# Mutations in a minibinder against LOC555483

The target was the LOC555483 protein from Clupeocephala.

Target sequence: MKVTIFLLMILKEVHANVQPQKNFDLQRFAGRWYRIGLAYDSPGFVPHRSKVTISMGTVEPQDNGNVNMTMWSLTSSGCKQKIYIYEKTSVSGVFNYYSTRHRRMKDVTVVETNYSEYAMVVKHKKMNKEYTQVSLYGRAKKLKADLMEKFRAYATALGFSKESILTPPTARNCPPKEASQSFIQVKAGY

Starting binder: DREVERIEEEIHDLVEELERALEELLESGAPESEKRRMVRLYFEYENAYQEALDIYESGDLDREEHLAALRVLKGIFKALIEEARRIRRAA

In silico complex, binder last:
């Protein structure tokens, strides 16, 4: 049933060949990442482009190769935490997860990373390849200009317009974990 | 939010019904141009629904705007199911 429709989706929509990071090492990928770049050209997202800020996530590998992905983003109602279980696939560097709100499997590919500075990640809508999302992650909230340009060039090569490629400003702390720890130390008389 | 959850559940059910109707249409002797048209419409509106969910989940979409969009999408999915079945039945 859905396989026939899925095959027609694949034949109709052909994006640039997206390959995972060669010899992807999940343990080296673990830890904190900041999303400092986003390419997303959905027509519905256009009015919201100016609201995007740098967000933070934490990659926590599980023993079975799955990943606890904790994401923090600043919304109109404050700093929100979301937790996802990214399930490994037969391809290293490619994960999927089921979104209960979307009732859809979503694919995530780590396409390039040097583990210590940056990562480029592509998110596909599994049932619809027409709209993809490309994210640039950094271990710090800022990256060297060369890496920023690498991201822009990659997104452009995938067909994203210049206007859809965002490098948003630094947000207030979200999560406020560092502020919370500092507050606890100050409150305890340090 | 029970109202949002209820209408989203209804739309998910309609999308599944449309997918079944499209599978039957694609297996039928209907004109190829009509098959391609209905598949294109399915992707367009399923995409719009998925985008609405993305934006609402981020917290950037007003609840009332979300509900209004969902009601429109619900009607569209119903109409697409009817059209797919009509095309299949037309010899």

Nothing here was measured: structures and outcomes alike are computed predictions.

## Candidate 1: D54Q/I55H

Both mutations fell in binder helix 2. D54 hydrogen-bonded to target Y40 and H102 and formed a salt bridge with K106, while I55 rested against target G44 and H48. The predicted effect was strongly negative, and no reliable bound arrangement emerged. Losing the charge opposite K106 or the nonpolar contact near H48 could each have contributed.

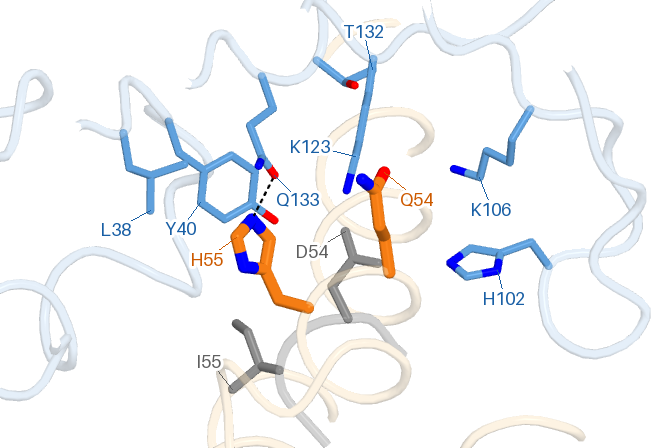
D54Q/I55H near target Y40, H102 and K106, with old side chains in gray, new ones in orange and target residues in blue. Throughout, dashed lines are the polar contacts of just the one model drawn; the text counts only contacts that most of the models share.

## Candidate 2: L53Y

The binder's L53, also in helix 2, lay against target R101 and H102. Tyrosine there was predicted to be harmful. The binder's placement became uncertain, though a rigid aromatic ring may simply have been too bulky for this spot.

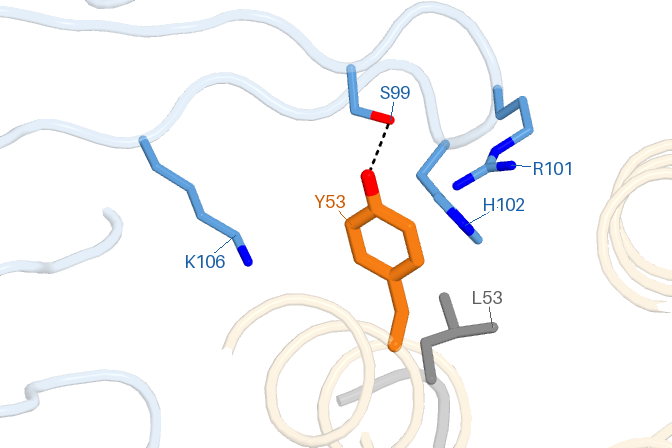
L53Y beside target R101 and H102.

## Candidate 3: F43Y

This mutation added a hydroxyl to F43, a helix 2 residue touching target I5. Predicted affinity was essentially unchanged, so the starting design remained the current lead. Y43 had no consistent partner on the target, which suggested that the contact with I5 mattered little.

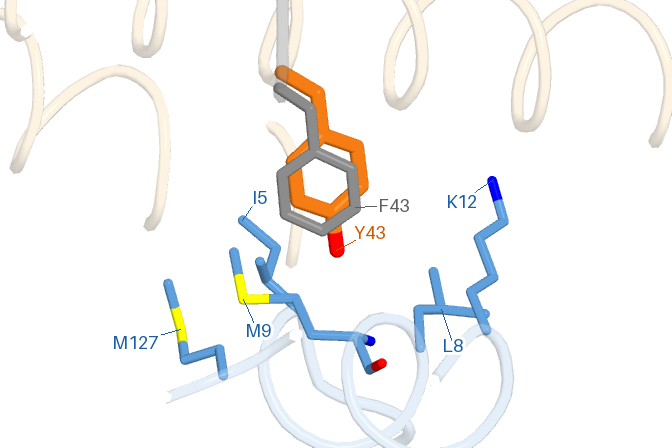
F43Y with target I5, L8, M9 and K12.

## Candidate 4: E46D

In helix 2, E46 formed a salt bridge with target R104. Shortening it to aspartate was predicted to be harmless, with no gain to carry forward. D46 paired with both R104 and K125 of the target, so the acid apparently worked at either length.

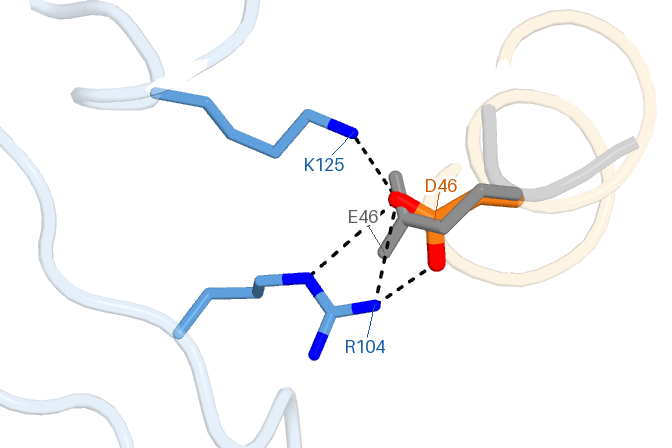
E46D with target R104 and K125.

## Candidate 5: L53D

Here an acid replaced the binder leucine that leaned on target R101 and H102. The result was a predicted loss, without a well-defined complex. Aspartate might look attractive near arginine, but together with L53Y this suggested a preference for a medium-sized, nonpolar side chain.

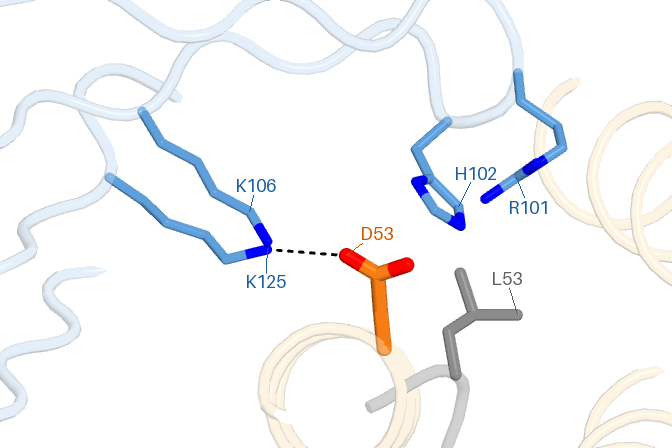
L53D near target R101, H102 and K106.

## Candidate 6: N47H

The amide of N47, in helix 2, hydrogen-bonded to target N128. With histidine, predicted affinity was lower than for the current lead. The new contacts could not be assigned; perhaps the larger ring failed to reproduce the amide's bonding geometry.

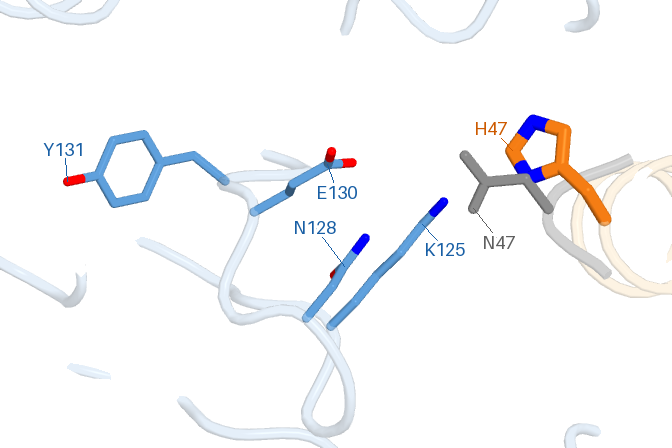
N47H among target K125, N128 and Y131.

## Candidate 7: E51Y

One turn along, the binder's E51 sat against target S42 and hydrogen-bonded to it. Tyrosine had a negative predicted effect and left the docking unresolved. A large ring may have been hard to accommodate at this polar contact.

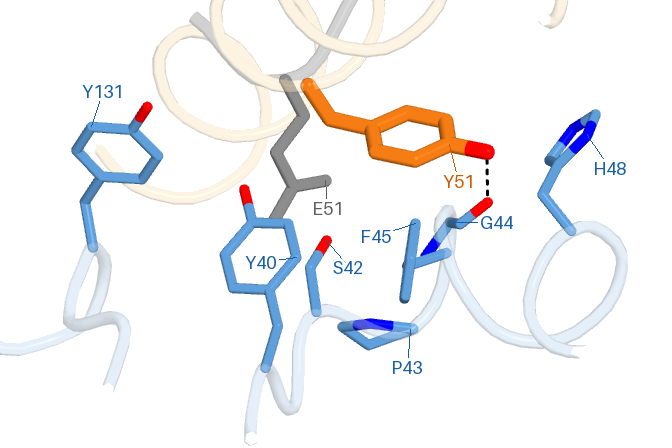
E51Y near target Y40, S42 and Y131.

## Candidate 8: E57R

This mutation reversed the charge of E57, which lay in helix 2 against target K82 and R101. The predicted loss was large. There was no trustworthy complex to inspect, but repulsion between the arginine and those two basic residues was the likely cause.

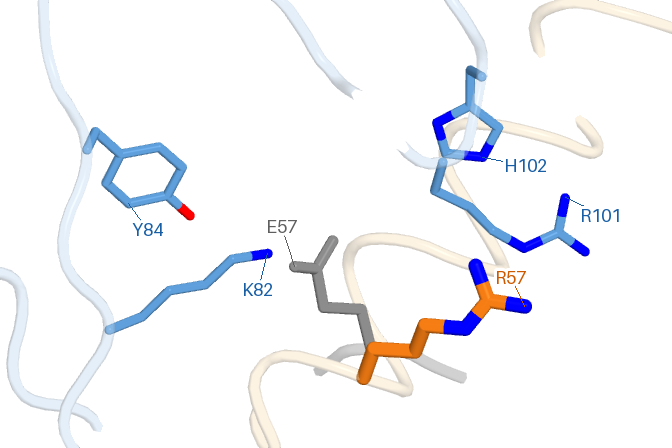
E57R with target K82, Y84 and R101.

## Candidate 9: R20W/D54L

R20, in binder helix 1, had no regular target contact, whereas D54 engaged target Y40, H102 and K106. The pair was predicted to be harmful, and the binder found no clear position. Leucine can make neither the side-chain hydrogen bonds nor the salt bridge of aspartate, a plausible explanation, although R20W could also have played a part.

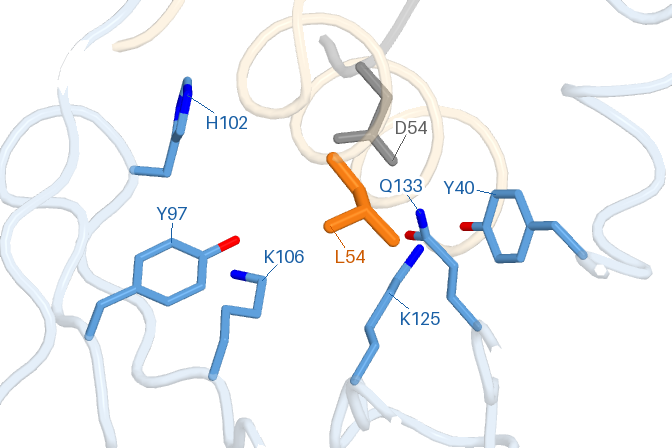
D54L near target Y40, H102 and K106.

## Candidate 10: L22H/D54Q

L22, in helix 1, made no lasting contact with the target, and D54 was again the acid bonded to target Y40, H102 and K106. Predicted affinity was lower, with the interface poorly defined. Every candidate lacking D54 had lost ground, which pointed to its carboxylate, but each had carried a second mutation.

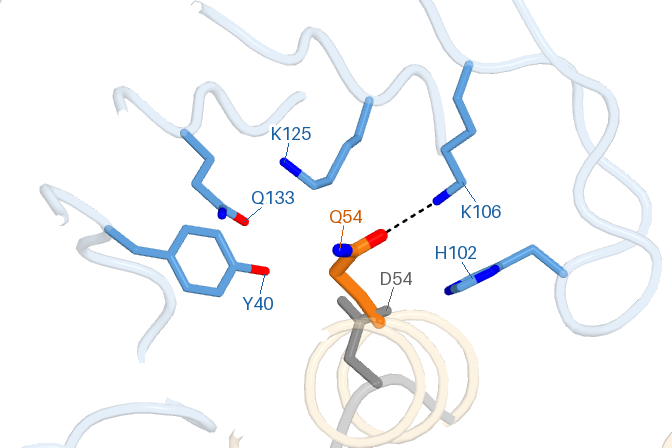
D54Q with target Y40, H102 and K106.

## Candidate 11: E51N

A shorter, neutral amide replaced the binder glutamate bonded to target S42. The predicted effect was neutral, and the mutation was not kept. N51 hydrogen-bonded to the backbone of target D41. Contacts shifted elsewhere too: binder N47 gained a bond to target K125, while binder Q50 and D54 lost theirs to the H102 backbone and Y40, respectively. Set beside E51Y, this suggested that modest size and polarity mattered more here than charge.

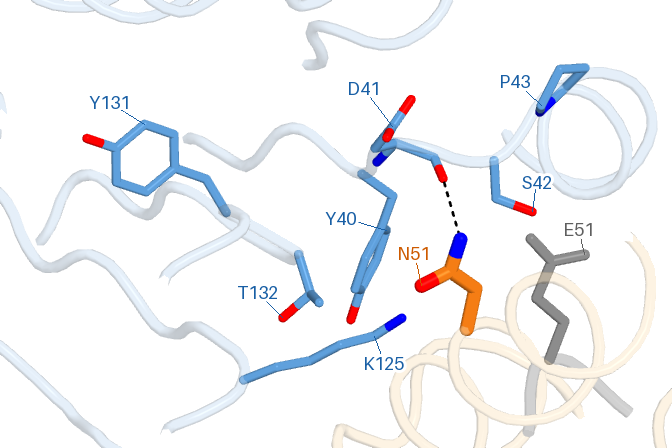
E51N beside target D41 and S42.

## Candidate 12: S58L

S58, near the end of helix 2, had no stable contact with the target. Leucine brought a predicted gain, and this candidate became the current lead. L58 nestled against target L38, Y40 and F45, probably burying a hydrophobic patch that serine was too small and polar to cover.

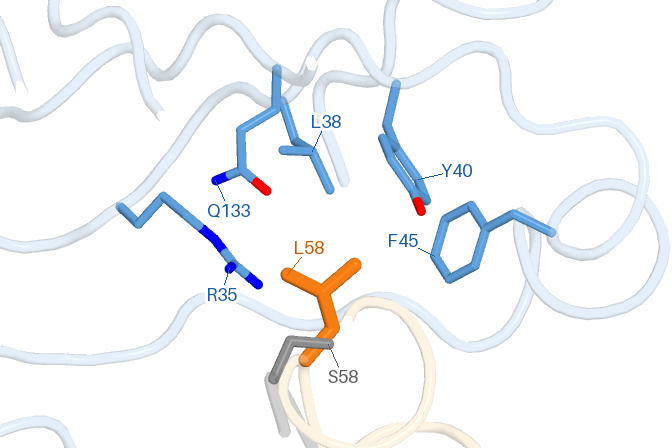
S58L with target L38, Y40 and F45, the old binder superimposed on the new pose.

## Candidate 13: E51L/L58F

In the current lead, E51 still bonded to target S42, and L58 touched target L38, Y40 and F45. Mutating both was predicted to be very harmful, and no dependable binding mode remained. Leucine may have removed useful polarity at 51, or phenylalanine may have crowded the patch at 58; the two effects could not be separated.

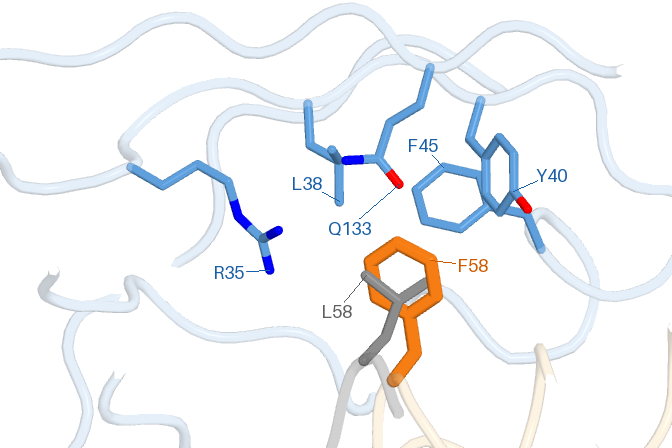
L58F near target L38, Y40 and F45.

## Candidate 14: E5R/E9N

Both glutamates belonged to binder helix 1, where E5 had no persistent target partner and E9 only grazed target R103. The predicted effect was positive, and both mutations joined S58L in the current lead. N9 hydrogen-bonded to R103, and binder D13 gained a salt bridge to the same arginine, while R5 stayed unengaged. A better arrangement around R103 seemed the likely reason, though an indirect contribution from E5R remained possible.

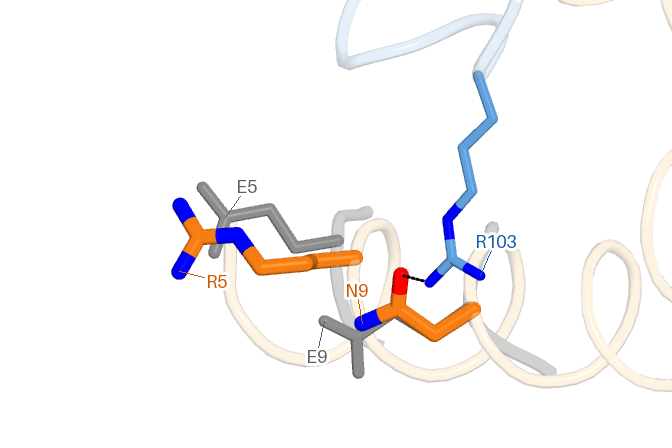
E5R/E9N with target R103.

## Candidate 15: D60G

D60 lay in the loop after helix 2, and in the current lead it touched target T75 and hydrogen-bonded to the backbone of S76. Glycine was predicted to be helpful and was carried forward. The G60 backbone bonded to target H48, and farther away binder V39 and F43 picked up contacts with target L8 and M9, respectively. Glycine's conformational freedom may have let the loop, and the binder with it, settle more favorably.

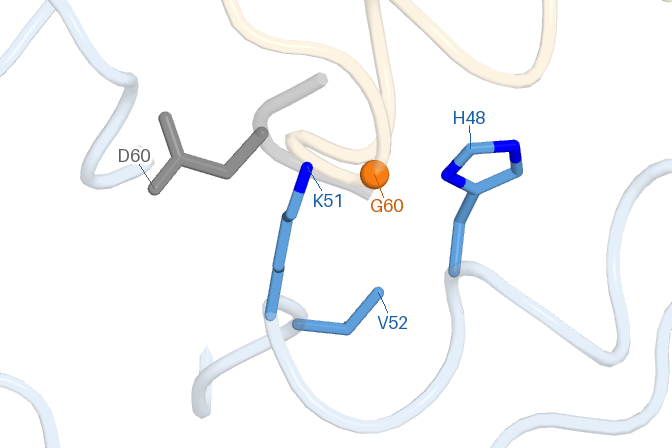
D60G near target H48, K51 and V52, the old binder superimposed on the new pose.

## Candidate 16: L53Y/H66E

Binder L53 still lay against target R101 and H102, while H66, in helix 3, just brushed R101. Predicted affinity was much lower than for the current lead. Y53 kept both contacts and hydrogen-bonded to target K82, whereas E66 had no firm partner. Binder N47 and E51 gained contacts with target Y131, but N9, H12 and V39 lost theirs with target R103, H102 and L8, respectively. Tyrosine may have nudged the binder out of register, consistent with its earlier predicted loss alone, although the share due to H66E was unknown.

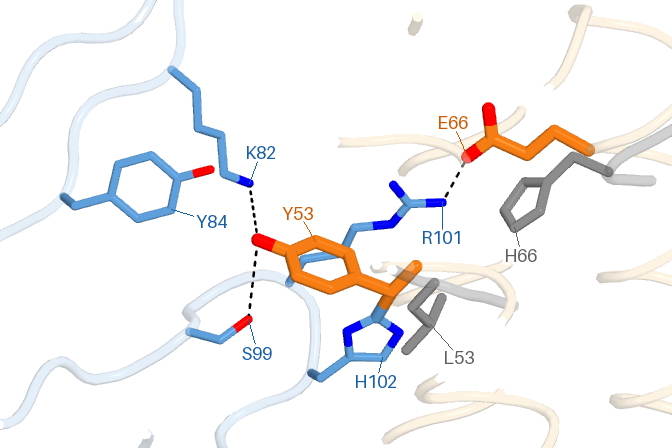
L53Y/H66E with target K82, R101 and H102.

## The design with E5R/E9N/S58L/D60G

Candidate 15 was the best overall, with a large predicted gain over the starting design and a confidently modelled interface.

Final binder: DREVRRIENEIHDLVEELERALEELLESGAPESEKRRMVRLYFEYENAYQEALDIYELGGLDREEHLAALRVLKGIFKALIEEARRIRRAA

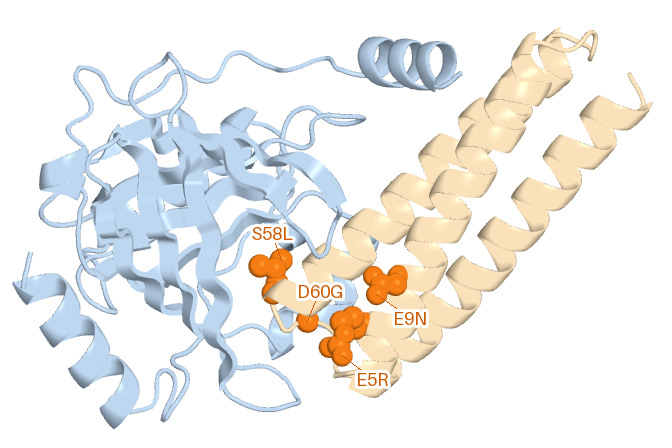
The final complex, with the target in pale blue, the binder in pale orange and side chains that differ from the start as orange spheres.

## What this target wants from a binder

The predictions favored an interface carried mainly by helix 2, with acids facing the target's basic residues. Binder E57 paired with target K82 and R101, D54 with K106, and either acid at 46 with R104. D54 also hydrogen-bonded to target Y40 and H102, although its importance was inferred only from double mutations. Helix 1 extended this polar network, with E8 at target R101 and with N9, D13 and E16 around target R103.

Among these charges, the preferred binder side chains were modest in size: leucine at 53 against target R101 and H102, leucine at 58 on target L38 and Y40, asparagine at 47, and glutamate or asparagine at 51. In the loop, glycine was favored at 60, where its backbone met target H48.

The predictions argued against arginine at binder position 57, tyrosine or aspartate at 53, tyrosine at 51 and histidine at 47. Less directly, they also discouraged removing the acid at 54, or combining leucine at 51 with phenylalanine at 58.